Target, a pentatricopeptide repeat-containing protein from Heracleum sosnowskyi: MDTAFWNAVIVGCTQNGYYLDSLRTFNLMRRETQVSHDSITLVSVISACGNLELLLEGQRSHGLAVKTLVDADIRVQNALIAMYGKLGEVHSAHLVFNFCNNRNLCSWNCMISALSQNNDAKEALALFHSLDFEPNEITIATIISVCTQLGLAGFGKQIHGYDFRFQFHKIHL

Starting design, an 83-residue minibinder: MEEEEEVEFVSEEEEELVEEILKELGLDDDAASLQPDFVREKENSDGEEFLQVVAFVVYKDGRRQVLIFYVTDKKIYVLIIEE

The site is a mostly helical surface, which the binder meets with four strands and their loops. Binder F50, Y70, T72 and Y77 gather around target F99, while binder I68, L79 and I81 lie against target H62. Binder F38 covers target V66 and L69.

Salt bridges join binder R40 and K42 to target D71, binder D37 and E83 to target K67, and binder D46 to target R103. Binder N44 and S45 hydrogen-bond to the target backbone between N98 and R103.

All structures and effects on binding here are computed, not measured. Each candidate is built from and compared with the reference, the best design so far.

## Candidate 1

K42->R/Q52->K is predicted to be tolerated, with no clear gain, so the starting design remains the reference. The salt bridge to target D71 changes hands: binder R42 gives it up and only grazes target N101, while K52 forms it where glutamine made little contact. Trading one bridge for another may explain the even result.

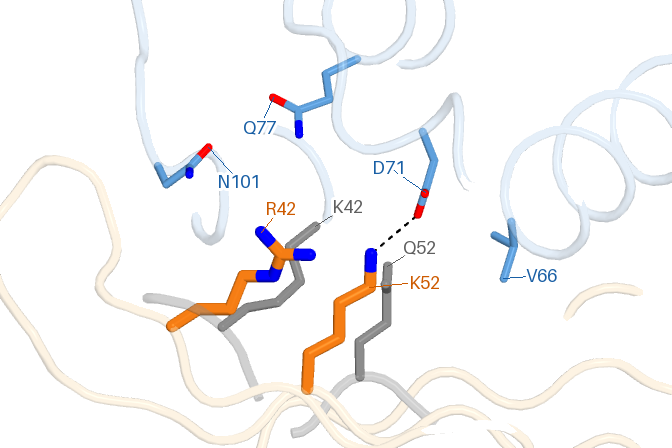
Q52->K and K42->R near target V66, D71, Q77 and N101, with old side chains gray, new ones orange and target residues blue. In every panel, a dashed line is a polar contact in that particular model; some don't hold up in repeat predictions, and the text doesn't count them.

## Candidate 2

F38->S/K42->R/V78->A is predicted to strengthen binding greatly and becomes the reference. In the first strand, serine abandons phenylalanine's contact with target V66 and L69, and arginine keeps the salt bridge to target D71. In the fourth, A78 skims the target much as valine did. Binder D37 also loses its bridge to target K67. These contacts do not explain the gain, and no single mutation can take the credit.

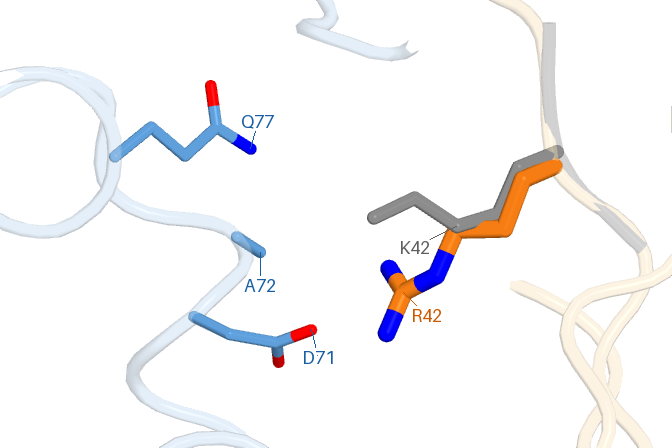
K42->R with target D71, A72 and Q77.

## Candidate 3

R40->E/F50->W/I81->Y ranks far worse and is dropped. The complex cannot be modelled reliably, so only the old contacts offer clues. Binder R40 paired with target D71, which glutamate would probably repel. Binder F50 rested on target F99, and I81 on target H62 and G63, where larger side chains may not fit.

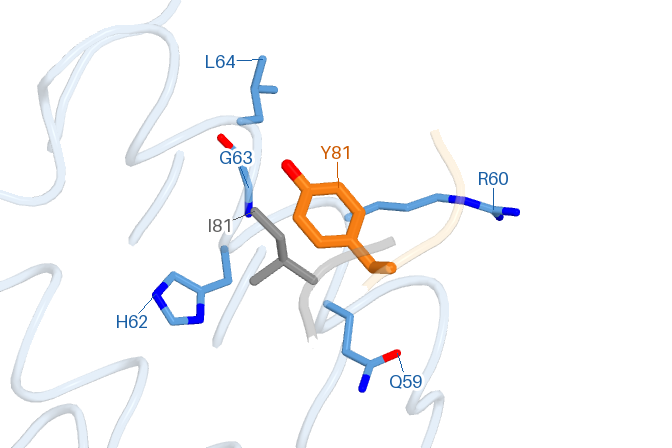
I81->Y with target Q59, R60, H62, G63 and L64.

## Candidate 4

With S45->A/T72->I, the modelled interaction gets much weaker, and the reference stands. Both positions lie in binder loops. Lacking a hydroxyl, alanine loses serine's side-chain hydrogen bonds to the backbone of target C100, N102 and R103, though its main-chain bond to C100 survives. I72 meets target F99 as threonine did, and binder Q52 loses a hydrogen bond to target D71. The cost cannot be assigned to either mutation.

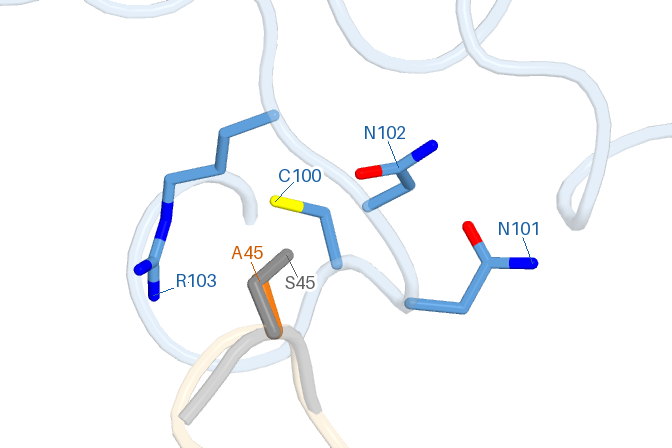
S45->A beside target C100, N101, N102 and R103.

## Candidate 5

E43->Q/N44->K is predicted to be damaging and is not kept. Binder position 43 stays at the margin of the interface. Next to it in the first strand, lysine still touches target F99 but lacks asparagine's hydrogen bond to the backbone of target N98. The bridge from binder D46 to target R103 also disappears, suggesting that the short amide helps position the adjoining loop.

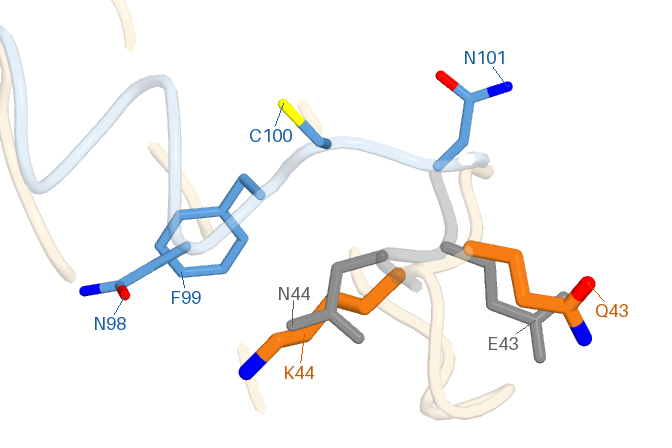
N44->K and E43->Q with target N98, F99, C100 and N101.

## Candidate 6

S45->A/A78->V ranks worse, leaving the reference unchanged. Binder A45 again gives up the hydroxyl's bonds to the target loop while staying against N102 and R103. Valine at binder position 78, like alanine, only brushes target H91 and L95, so any cost of its extra bulk is not evident from its contacts.

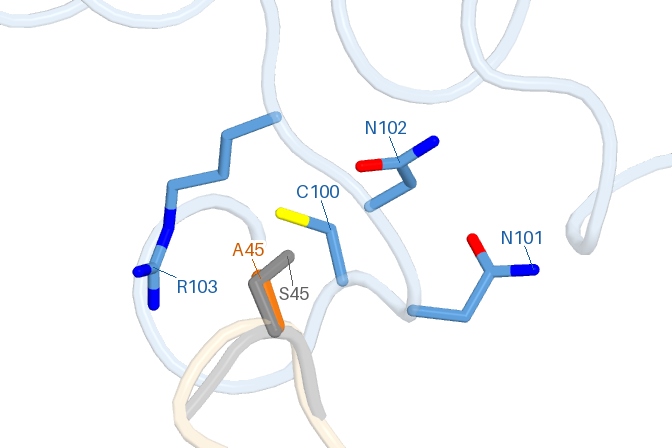
S45->A and the target loop from C100 to R103.

## Candidate 7

R42->Y/E43->F ranks about level with the reference and is not adopted. Tyrosine loses arginine's salt bridge to target D71 and finds no lasting replacement, while F43 remains peripheral, near target N101. The bridge from position 42 thus seems dispensable here, perhaps because binder R40 also pairs with that aspartate.

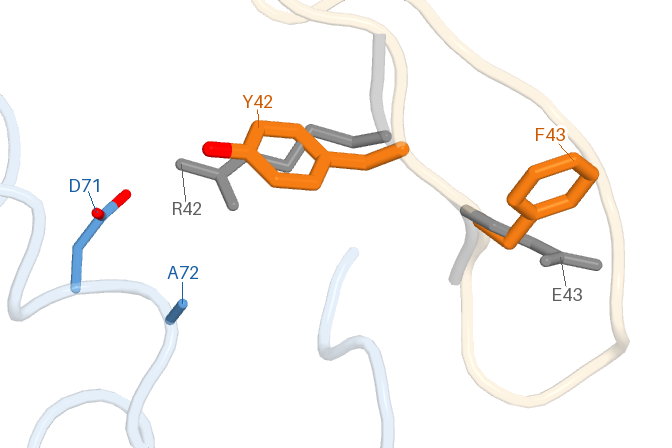
R42->Y and E43->F with target D71 and A72.

## Candidate 8

D46->L/I81->V is predicted to weaken binding and is set aside. Leucine cannot reproduce the loop aspartate's salt bridge to target R103, and binder N44 loses its bond to the target N98 backbone. Valine preserves isoleucine's contacts with target H62 and G63. The polar losses are the likelier cause, although neither mutation is tested alone.

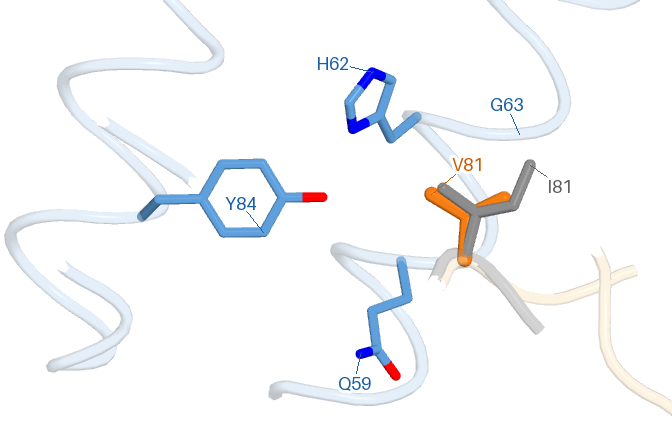
I81->V with target Q59, H62, G63 and Y84.

## Candidate 9

S45->A/I80->L is predicted to be advantageous, and both mutations enter the reference. Binder A45 sheds the hydroxyl's bonds as before, keeping its main-chain bond to target C100 and lying against N102 and R103. In the fourth strand, leucine makes the same glancing contact with target Q59 and Y84 as isoleucine.

The contacts give no clear reason for the improvement. Since the same alanine appears in candidates 4 and 6, its companion mutations seem to decide the outcome.

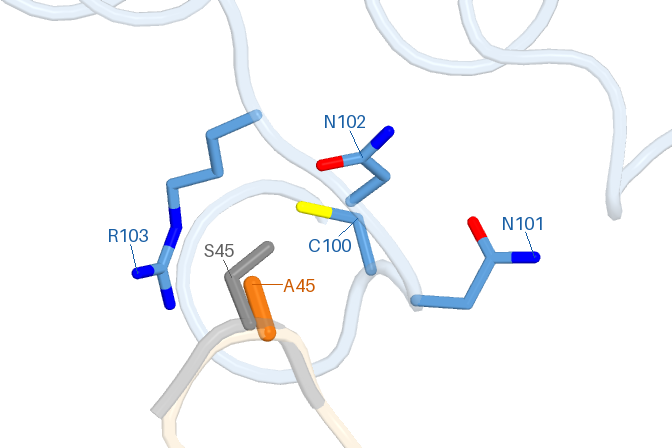
S45->A shown against target residues C100 through R103.

## Candidate 10

A45->S/A78->V ranks far worse and is discarded. Serine recovers its hydrogen bonds to the target loop, and binder Q52 regains its bond to target D71, so more hydrogen bonds do not guarantee a better prediction. Binder V78 still hardly reaches target H91 and L95, but its presence here and in candidate 6 makes it a suspect.

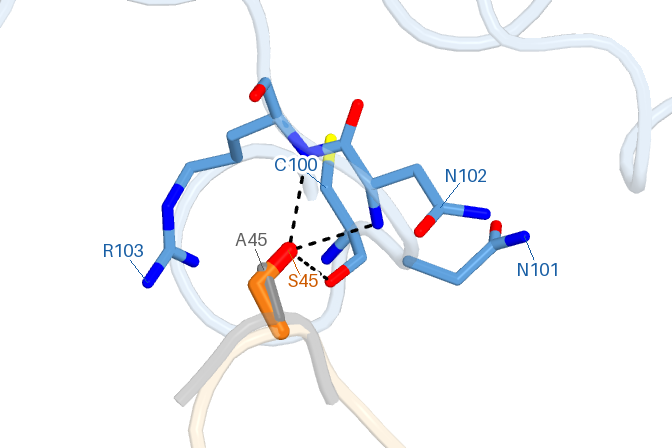
A45->S with target C100, N101, N102 and R103.

## Candidate 11

R42->I/Y70->K is predicted to be highly damaging, and the reference holds. The binder's placement becomes too uncertain to read new contacts. Isoleucine cannot pair with target D71 as arginine did, but candidate 7 tolerates that loss. Suspicion therefore falls on the third strand, where a charged lysine replaces a ring that covered the hydrophobic target residues L95 and F99.

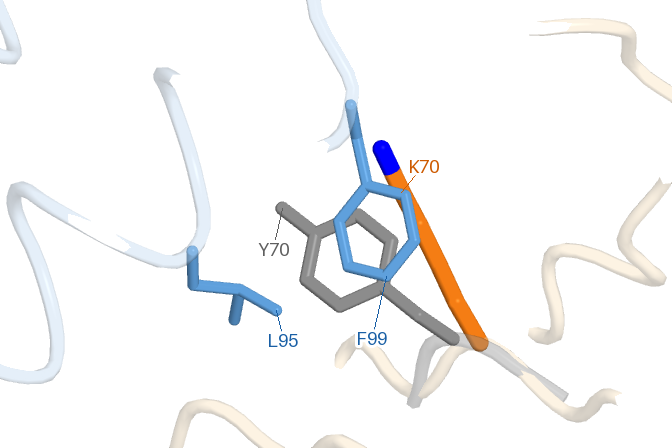
Y70->K with target L95 and F99.

## Candidate 12

With D28->E/F56->D, the modelled interaction gets stronger, making this the new reference. Neither binder position, 28 in a loop or 56 in the second strand, touches the target consistently before or after. An indirect effect through the binder's shape or charge is possible, but the contacts leave the gain unexplained.

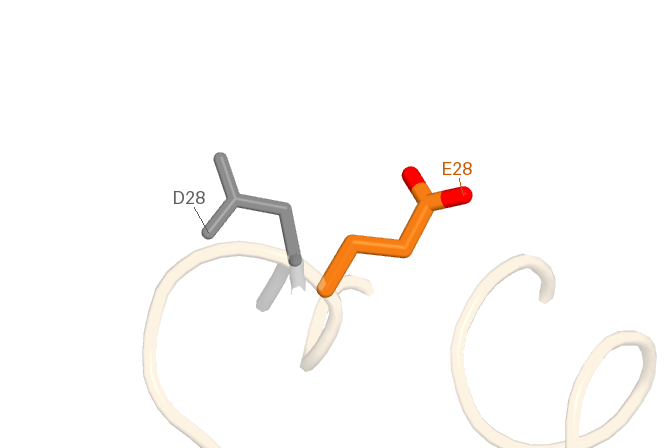
D28->E, with no target residue near enough to be drawn.

## Candidate 13

S38->F/N44->K/A78->V is predicted to weaken binding sharply and goes no further. Phenylalanine restores contact with target V66 and L69, and binder D37 again pairs with target K67. However, K44 repeats the pattern of candidate 5, losing the bond to target N98 along with the bridge from binder D46 to target R103. Binder V78 remains marginal, near target L95. The polar losses may outweigh the added contacts, though any of the three mutations could contribute.

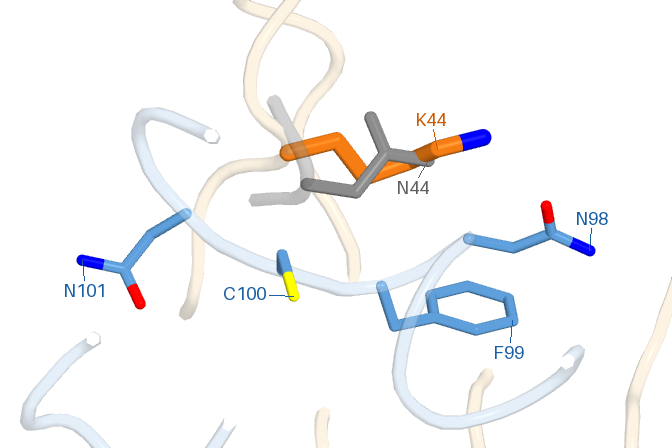
N44->K beside target N98, F99, C100 and N101.

## Candidate 14

N44->K/Y70->L ranks far worse and is not carried forward. Once more the bond to target N98 and the bridge to target R103 vanish, and binder A45 shifts from target N102 and R103 to N101. Leucine still reaches target L95 and F99, though it may fit them less well than tyrosine's flat ring.

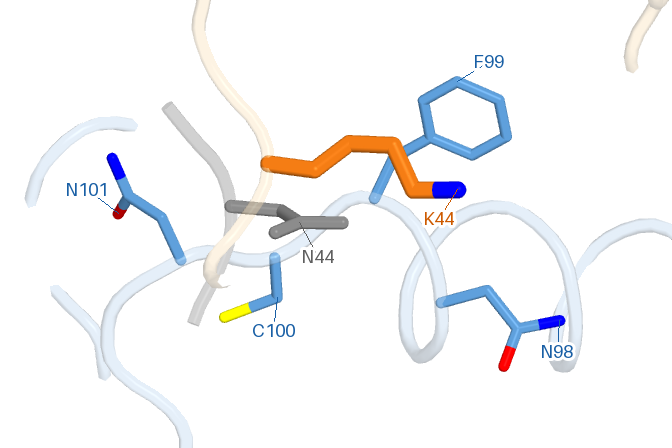
N44->K with target residues N98 through N101.

## Candidate 15

The modelled interaction gets much weaker with Q52->K/V58->I, so neither second-strand mutation is kept. Where glutamine made little contact, K52 bridges to target D71, while binder R42 loses its own bridge. Position 58 stays off the interface. A similar exchange is tolerated in candidate 1, so other changes may matter more, such as binder I68 and L79 both leaving target H62.

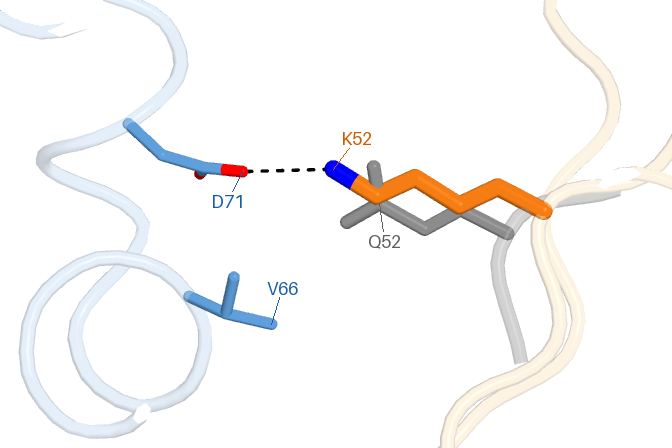
Q52->K with target V66 and D71.

## Candidate 16

R40->K/D46->Q/Y70->A is predicted to be severely damaging and is rejected. No dependable bound arrangement emerges. Judging from the old contacts, lysine retains the charge that suited target D71, but glutamine removes the charge facing target R103, and alanine strips the ring from target L95 and F99. Those two losses are plausible causes.

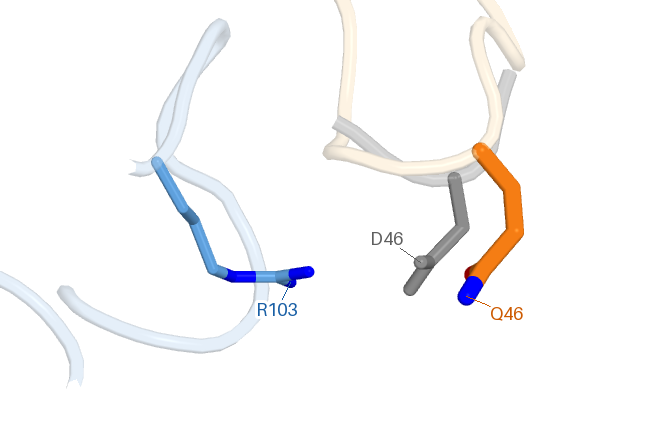
D46->Q near target R103, with the candidate superimposed on the reference's pose.

## Candidate 17

V18->Q/A78->V/E83->Q ranks far worse, and the reference is retained. Binder position 18, in the first helix, stays away from the target. V78 only skims target L95, and Q83 gains faint contact with target L56 and Q59. The interface changes explain little, though a polar residue at 18 or extra bulk at 78 might disturb the binder's own packing.

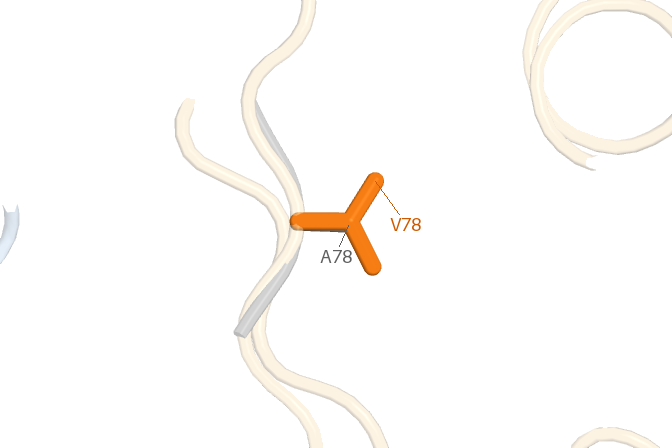
A78->V, with no target residue within drawing range.

## What the predictions favor

The best design overall is candidate 12: MEEEEEVEFVSEEEEELVEEILKELGLEDDAASLQPDSVRERENADGEEFLQVVADVVYKDGRRQVLIFYVTDKKIYALLIEE

It carries D28->E/F38->S/K42->R/S45->A/F56->D/V78->A/I80->L, ranks far better than the starting design, and has a confidently predicted interface.

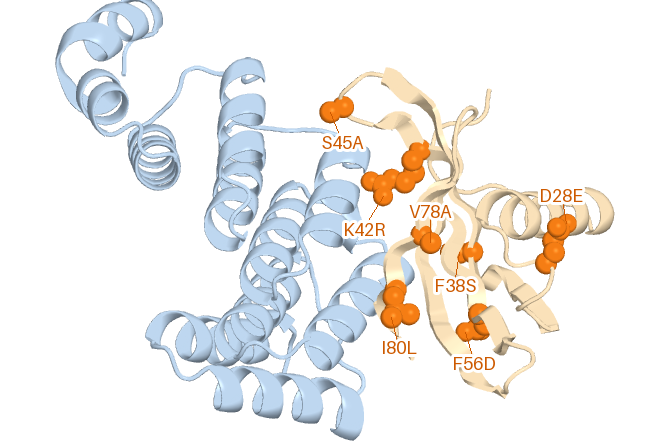
The final complex, with the target pale blue, the binder pale orange and side chains that differ from the start as orange spheres.

The predictions favor aromatic cover for target L95 and F99, supplied by binder Y70 and Y77, with F50 and T72 also meeting F99. Aliphatic side chains at binder positions 68, 79 and 81 cover the area around target H62, and the binder L80 backbone hydrogen-bonds to target Q59.

Around this core, they favor positive charge facing target D71, from binder R40 and the more replaceable R42. They also favor an amide at binder position 44 for the target N98 backbone, a small residue at 45 beside target C100, and an acid at 46 for target R103.

Because mutations always come in groups, the warnings are inferences. Every candidate that introduces lysine at binder position 44, replaces Y70, removes the charge at 46 or returns valine to 78 ranks worse. The predictions therefore favor keeping N44, D46, Y70 and the small A78, and avoiding changes that add contacts elsewhere at their expense.